Student: What chemical problem does this site pose? The target is 1-acyl-sn-glycerol-3-phosphate acyltransferase from a Vulcanimicrobiota bacterium, and the binder is an antibody Fv.

Target sequence: MTAIYRFGRGVCRLMLLPWRVRALGIERVPLHGPLIVAANHISYLDPPALGIYLPRMLHYMAKRELFAVPGLGAAIAAVGAYPVDRGGNPMAAIRRSVEVLREGKAIAIFPEGTRNFDGRAPIQSGVSLLASLARAPVVPACIVGSDRARRLARVTVVYGEPLLDACANGLAREDIEPFAQRVMAAIRALRAEAA

Starting Fv: VH: QVQLQQSGAELARPGASVKLSCKASGYTSTDVYIQWLKQRPGQGLEWIGAIYLETGHTKFTQKFKDKATLTADKSSTTAYMQLSSLASEDSAVYYCAREDPIDDDDEYWGQGTTLTVSS VL: QAVVTQESALTTSPGETVTLTCRSSTGAIGNGNYANWVQEKPDHLFTGLIGGTKNRFPGVPARFSGSLIGDKAALIITGAQTEDEAIYFCALPYGFSVVFGGGTKLTVL

The predicted pose of the binder on its target:
Amino acid sequence: MTAIYRFGRGVCRLMLLPWRVRALGIERVPLHGPLIVAANHISYLDPPALGIYLPRMLHYMAKRELFAVPGLGAAIAAVGAYPVDRGGNPMAAIRRSVEVLREGKAIAIFPEGTRNFDGRAPIQSGVSLLASLARAPVVPACIVGSDRARRLARVTVVYGEPLLDACANGLAREDIEPFAQRVMAAIRALRAEAA
Amino acid sequence: QVQLQQSGAELARPGASVKLSCKASGYTSTDVYIQWLKQRPGQGLEWIGAIYLETGHTKFTQKFKDKATLTADKSSTTAYMQLSSLASEDSAVYYCAREDPIDDDDEYWGQGTTLTVSS
Amino acid sequence: QAVVTQESALTTSPGETVTLTCRSSTGAIGNGNYANWVQEKPDHLFTGLIGGTKNRFPGVPARFSGSLIGDKAALIITGAQTEDEAIYFCALPYGFSVVFGGGTKLTVL
């Protein structure tokens, strides 16, 4: 998976050249162990922009159906996608993601669950549940400028300080929703560093 | 095989600066950290900092933030550490180590560079 | 301030299994944390052994393994050899830096 992943990063860096992707805060990212990278999601550019300078292989959830498509399934698997049932049992997606985290891998999570152009999408507590079950740090990331991708605006990715709340003992049940809110607040606060 | 070749021994006076190099050769990628470590005689290892070759981003142990400056030349896969305002406690062997967190989770060490600071 | 604690010295014999331990002052080593192991032989010869608590690096002899024992990380040498006489360092991430233990001197008699 590794040589193909490095090639795919190179291809994505070339494809994203018109947007002059810039990464800030790379030094904040833990290099080993389970890791959740939680980012806002506004544009279809956001998943590749999040990963091309991250010093770790970043894994993404993808619909199980895509893995059955000839050629496509192999290509997305080679660049770190793992299959989940997004429309079915939500706990199956959680369990699969915990399995990936327990292998010491990094995953991308978009806490809003969908692209959020105006900040009104509901916040998903899945990031808290994953962090708690995997005892994983959460690195917030803010992707800035991708809402203007059609105008070739510069895209900046800002990685923030790891949130370690779940690492020692997981999260208490009453802390699940507050932690998700804290992750979202941390993502929003990073926007100022992109200026 | 990845190999790290460090620059030769250095002799410096107090107050001077020195620039050490670490060249990665073999089949290597720029999506790696080059770490720097210090070992004084009879003491353990101190981690100084690291630089990500692809982007030039650095991180440091707080003690070394004002002592060490890390730079890199991506095209030659070479990392540099400049030590400033040298004092006798800076006399040590300095190591570089390459960490590849994306692929094989491997770690290769250089041979060390001896720095002697004397008047 | 994080402190990484290792045994200062251990003695073993050829063919025996020896376990070196590594403890963090900040809590259990596990899912939110990891340990790396490095061997130092005479003339400052450093060899990385284990990353991510359990992952043996390429080219490292199979007698070396990493695991968790309770709250600690462990380096286990199954069937120690005389050439394994060395100093073994445990390293843990802490904030933006890495903290090394004092090292365990392993003597093989």

Tutor: The binder has to face an arginine-rich helix beside loops bearing proline, leucine and histidine, so it must accommodate charged and greasy surfaces together. All structures and binding effects here come from computed models, with nothing measured. HC and LC denote the antibody's heavy and light chains, each numbered sequentially.

Student: HC D100, in CDR-H3, forms a salt bridge with target R6. Does predicted binding go up, down or flat with HC D100Y?

Tutor: Down, steeply, and the variant has no reliable pose. Tyrosine lacks the negative charge that pairs with arginine, which is the likely cost.

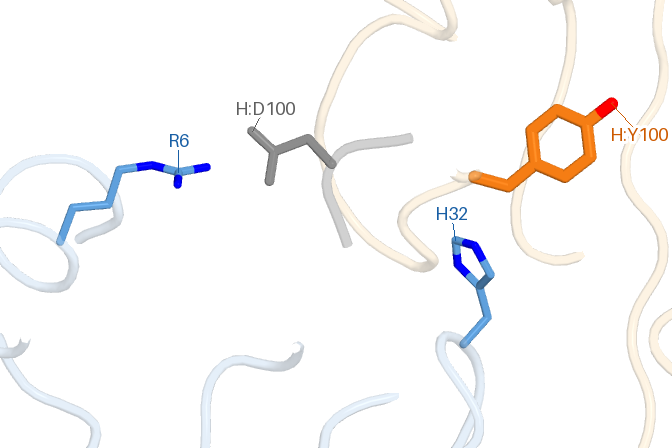
HC D100Y is laid onto the parent's pose near target R6 and H32, with the old side chain gray, the new one orange and target residues blue. Throughout, dashed lines are the polar contacts of just the one model drawn; the text follows the consensus of the predictions, so the two can differ.

Student: HC S29, in CDR-H1, hydrogen-bonds to target R6, while LC N31, in CDR-L1, has no steady contact. Is modelled binding worse or better with HC S29F/LC N31K?

Tutor: Much worse. HC F29 rests against R6 without the hydrogen bond, and LC K31 finds no lasting partner. The pose shifts, and HC D31 trades its salt bridge to target R13 for one to R6. Disturbed arginine pairing may be responsible, but neither swap is isolated.

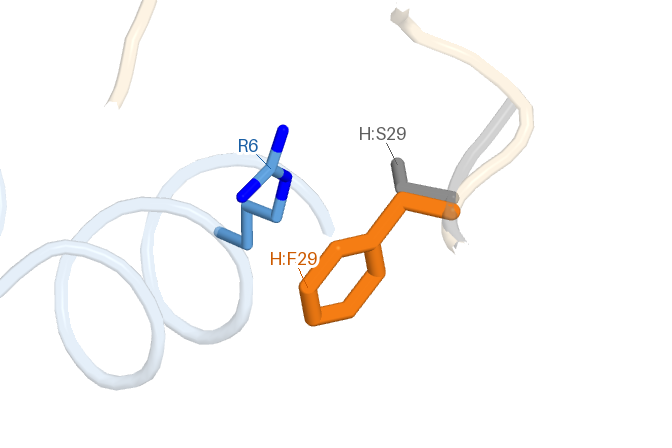
HC S29F is shown with target R6.

Student: HC I102, in CDR-H3, packs against target Y5, R6, P55 and R56. If we make HC I102Y, do we lose predicted affinity?

Tutor: Yes, it falls sharply, and no dependable pose emerges. Isoleucine sits where a target helix meets a loop, and a longer, flat ring probably fits that space poorly.

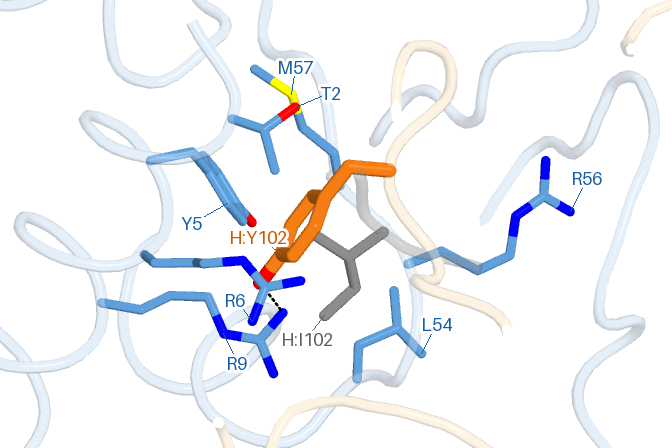
HC I102Y is shown among target T2, Y5, R6, R9, L54, R56 and M57.

Student: LC G32, in CDR-L1, only grazes target C167. Characterise the computed effect of LC G32L.

Tutor: Favourable: predicted binding improves, and this becomes the parent. Leucine packs against target P137 and L164, and LC N31 now meets target P34, although HC Y33 and I102 lose touch with target P55. The gain plausibly comes from covering a nonpolar patch that glycine cannot reach.

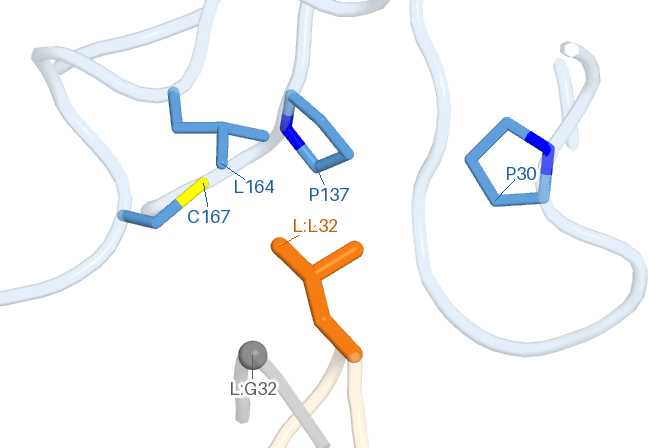
LC G32L is shown near target P30, P137, L164 and C167, with the old binder laid onto the new pose.

Student: In this parent, HC D103 in CDR-H3 brushes target T2 and R6, and LC P93 in CDR-L3 has no steady contact. How does HC D103E/LC P93L change modelled binding?

Tutor: It erodes it. The longer glutamate hydrogen-bonds to T2 and forms a salt bridge with R6, while the leucine just reaches target H32. LC N31 loses target P34. These contacts don't readily explain the decline, and they show that an added salt bridge guarantees nothing.

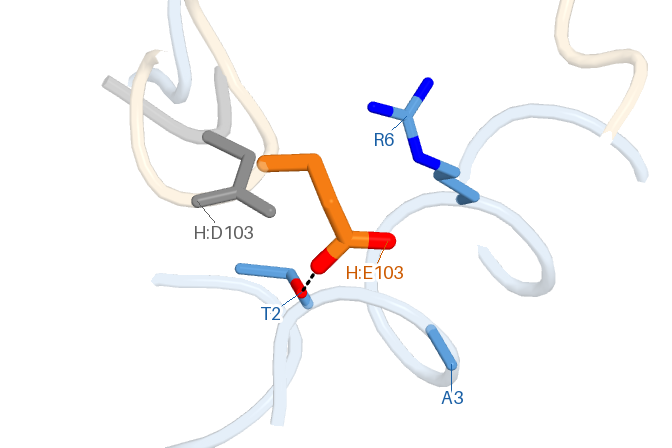
HC D103E is shown with target T2, A3 and R6.

Student: HC H57, in CDR-H2, hydrogen-bonds to the backbone of target A23 and leans on target I26. LC G95, in CDR-L3, has no regular partner. Up, down or flat for HC H57I/LC G95M?

Tutor: Far down, in the prediction. Isoleucine touches target I26 and E27, but its side chain cannot hydrogen-bond. Methionine packs against target P30, P137 and L164, and its backbone bonds to those of target L31 and H32. The pose moves, and HC D31 loses its salt bridge to target R9. The lost polar contacts may outweigh the new packing, though this pair cannot assign blame.

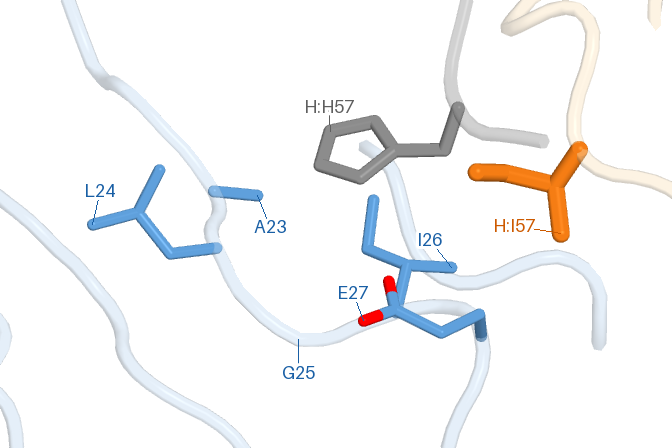
HC H57I is shown beside target A23, L24, G25, I26 and E27.

Student: In CDR-H2, HC E54 forms a salt bridge with target R13 and packs against it and target Y53. HC T55 touches target I26 and Y53. Is predicted binding worse or better with HC E54D/T55Q?

Tutor: Worse. Aspartate keeps the salt bridge but loses the packing, while glutamine keeps threonine's partners. HC D31 also switches from target R13 to R6. The shorter acid may fit less snugly, but either swap could be responsible.

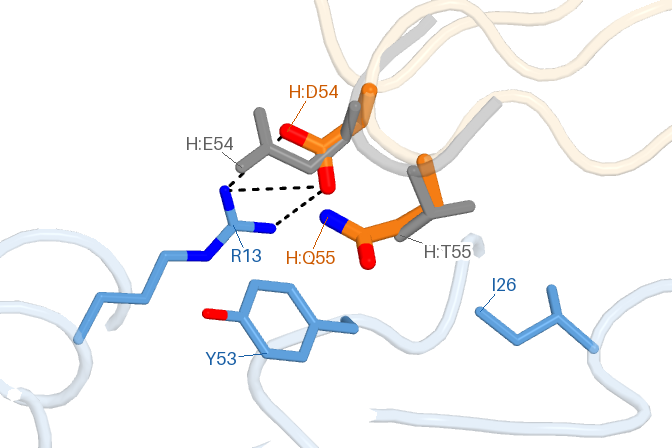
HC E54D/T55Q is shown with target R13, I26 and Y53.

Student: HC V32, in CDR-H1, makes no steady target contact. Do we lose predicted affinity with HC V32F?

Tutor: Yes, a great deal, and the model settles on no trustworthy pose. There is no lost valine contact to explain it.

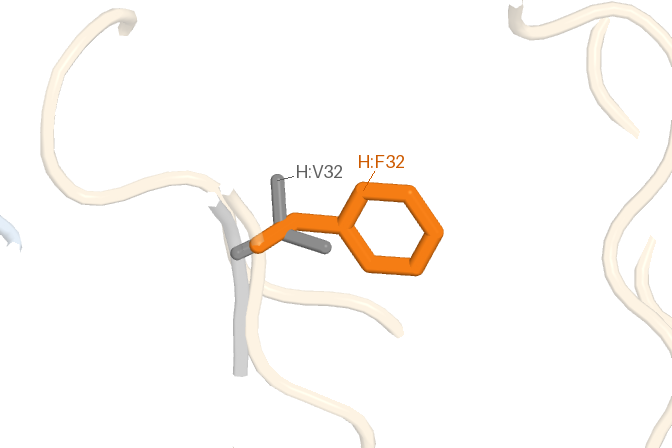
HC V32F is shown with no target residue close enough to draw.

Student: HC Y33, in CDR-H1, rests on target L31, and LC Y34, in CDR-L1, on target H32. What is the modelled effect of HC Y33N/LC Y34R?

Tutor: Strongly unfavourable, with no convincing pose. Both rings that meet this target loop are gone, so lost aromatic packing is a reasonable guess. Their separate importance is unresolved.

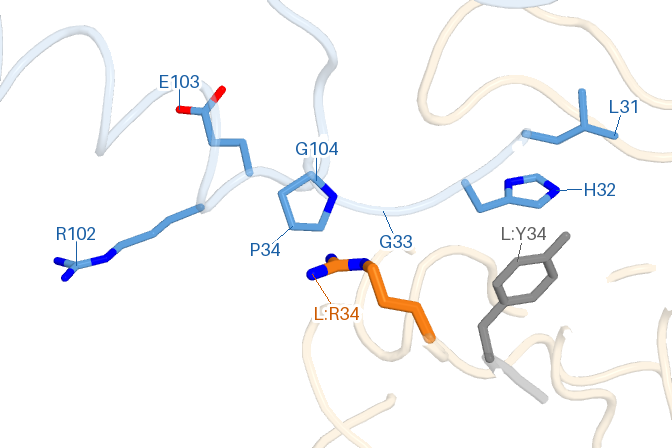
LC Y34R is shown near target L31, H32, G33, P34, R102, E103 and G104.

Student: LC F96, in CDR-L3, packs against target E27 and R28, while HC V32 has no steady partner. How does HC V32F/LC F96N change computed binding?

Tutor: It leaves it about as is, and the parent stays. Asparagine only skims E27, HC F32 makes no steady contact, and HC Y33 and I102 regain target P55. The LC ring seems dispensable here. The contacts don't explain why HC V32F is tolerated in this pair after faring so badly alone.

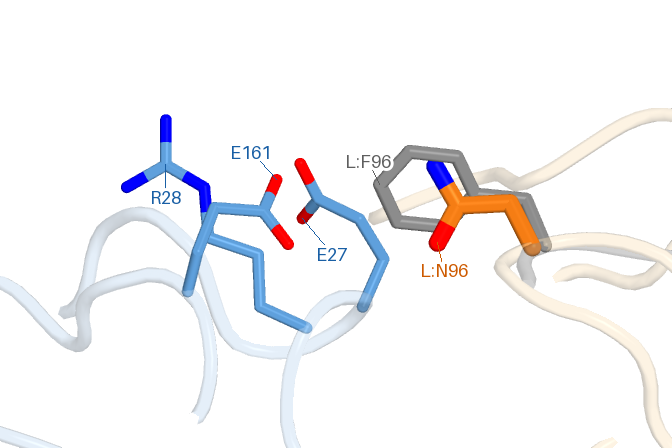
LC F96N is shown with target E27, R28 and E161.

Student: HC D100 still pairs with target R6 in the parent carrying LC G32L. Up, down or flat for HC D100Y in this setting?

Tutor: Predicted binding is far down again. The tyrosine lies against target H32 and the salt bridge is gone. HC P101 also loses target L31, and HC I102 loses target Y5. Large losses in both backgrounds suggest that the aspartate helps seat CDR-H3.

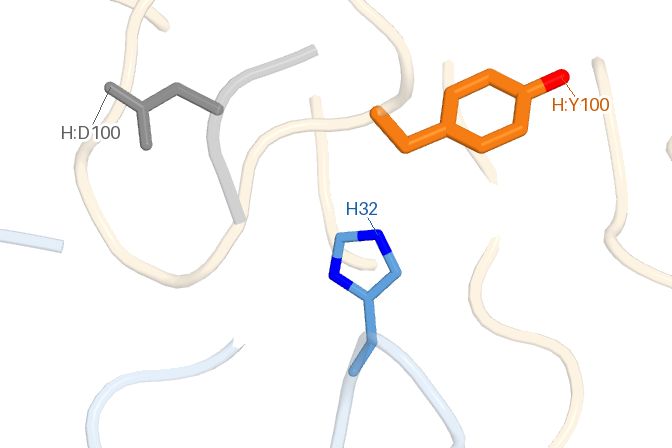
HC D100Y is shown with target H32, with the old binder laid onto the new pose.

Student: LC Y94, in CDR-L3, has no lasting target contact. Is modelled binding worse or better with LC Y94L?

Tutor: Neither; it is about unchanged, so the parent stays. Leucine finds no partner either, probably because this side chain has little role at the interface in this pose.

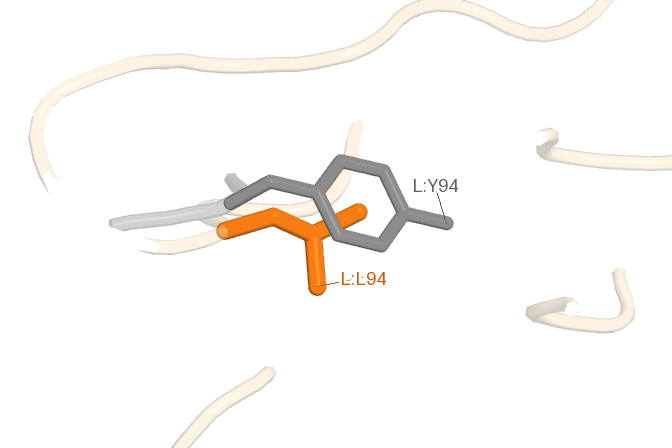
LC Y94L is shown with no target residue near enough to draw.

Student: LC Y34 lies against target H32, and LC F96 against target E27 and R28. If we make LC Y34H/F96N, do we lose predicted affinity?

Tutor: No, we gain it, and both swaps join LC G32L in the new parent. Histidine touches target H32 and G33, while asparagine has only a glancing contact with E27. A smaller, polar ring may nestle closer to the loop, and asparagine may suit its charged neighbours better than phenylalanine. Neither swap appears alone, so the credit belongs to the pair.

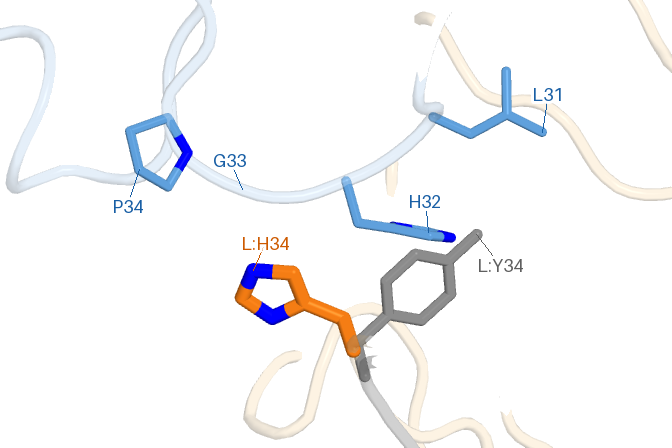
LC Y34H is shown beside target L31, H32, G33 and P34.

Student: Neither LC P93 nor LC G95 has a steady target contact in this parent. Characterise the computed effect of LC P93L/G95M.

Tutor: Favourable: predicted binding improves, and both are carried forward. Leucine packs against target H32. Methionine covers target P30, P137 and L164, with backbone hydrogen bonds to target L31 and H32. The pose shifts, bringing framework HC W47 onto L31 and separating HC E54 from target R13 and Y53.

Nonpolar burial together with backbone pairing probably outweighs that loss. Each swap appeared earlier in a losing pair, and the methionine made these same contacts there, so their value seems to depend on the surrounding residues.

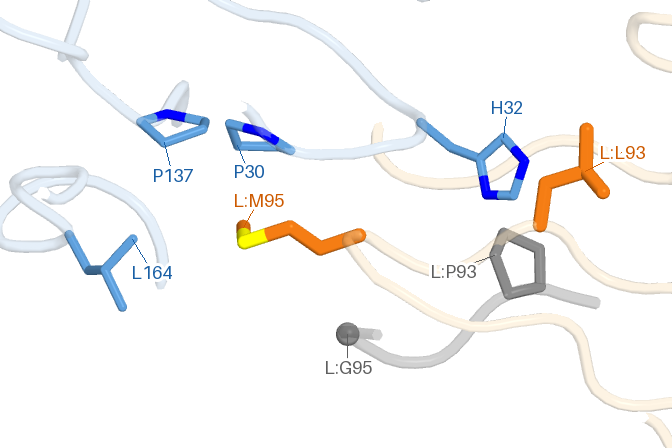
LC P93L/G95M is shown with target P30, H32, P137 and L164, with the old binder laid onto the new pose.

Student: HC E99, in CDR-H3, hydrogen-bonds to target H32 and packs against it. How does HC E99L change predicted binding?

Tutor: It leaves it roughly level, and the parent keeps glutamate. Leucine has no steady contact, and HC S29 loses its hydrogen bond to target R6. New contacts may compensate: HC D100 bonds to the backbone of target M1, LC N31 to that of target A134, and HC I102 touches target K105.

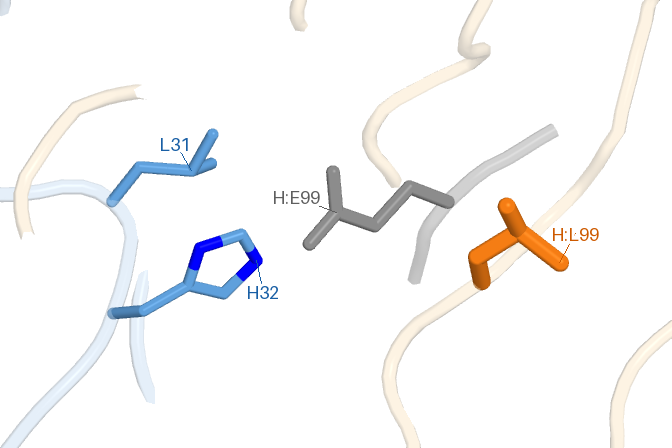
HC E99L is shown with target L31 and H32.

Student: Which design comes out best overall?

Tutor: The one carrying LC G32L/Y34H/P93L/G95M/F96N, with the HC unchanged. It is predicted to bind far better than the start, and its interface is modelled with confidence. In its pose, LC L32 lies against target P34 and R135, LC H34 meets target E103, and LC N96 hydrogen-bonds to the backbone of target L31.

Final Fv: VH: QVQLQQSGAELARPGASVKLSCKASGYTSTDVYIQWLKQRPGQGLEWIGAIYLETGHTKFTQKFKDKATLTADKSSTTAYMQLSSLASEDSAVYYCAREDPIDDDDEYWGQGTTLTVSS VL: QAVVTQESALTTSPGETVTLTCRSSTGAIGNLNHANWVQEKPDHLFTGLIGGTKNRFPGVPARFSGSLIGDKAALIITGAQTEDEAIYFCALLYMNSVVFGGGTKLTVL

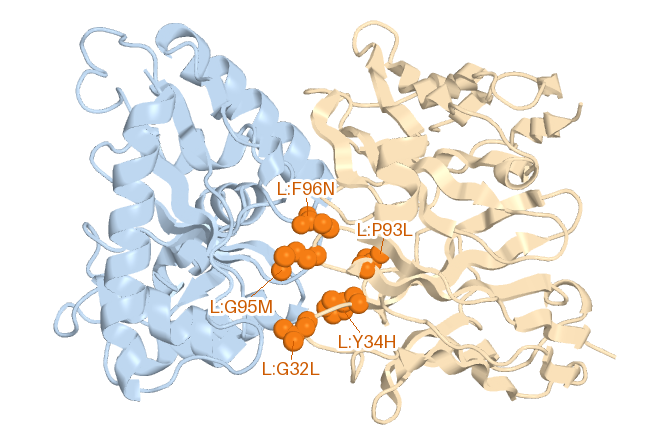
The whole final complex is shown with the target pale blue, the binder pale orange and side chains that differ from the start as orange spheres.

Student: So what does this target want from a binder?

Tutor: At the arginine-rich helix, the predictions favour acids and small polar groups: HC D100 and S29 for target R6, and HC D31 for target R9 and R13. Beside them, they favour a branched aliphatic side chain at HC 102.

Around the target loop from P30 to P34 and the neighbouring P137 and L164, they favour leucine at LC 32 and the pairing of LC L93 with M95, supported by backbone hydrogen bonds. Polar LC H34 and N96 do well together, and HC Y33 and H57 are worth keeping, though the evidence for them comes from double swaps.

The models argue against tyrosine at HC 100 or 102, against HC V32F on its own, and against replacing both HC Y33 and LC Y34 with non-aromatic residues. HC 99 and LC 94 each tolerate leucine, with no predicted gain.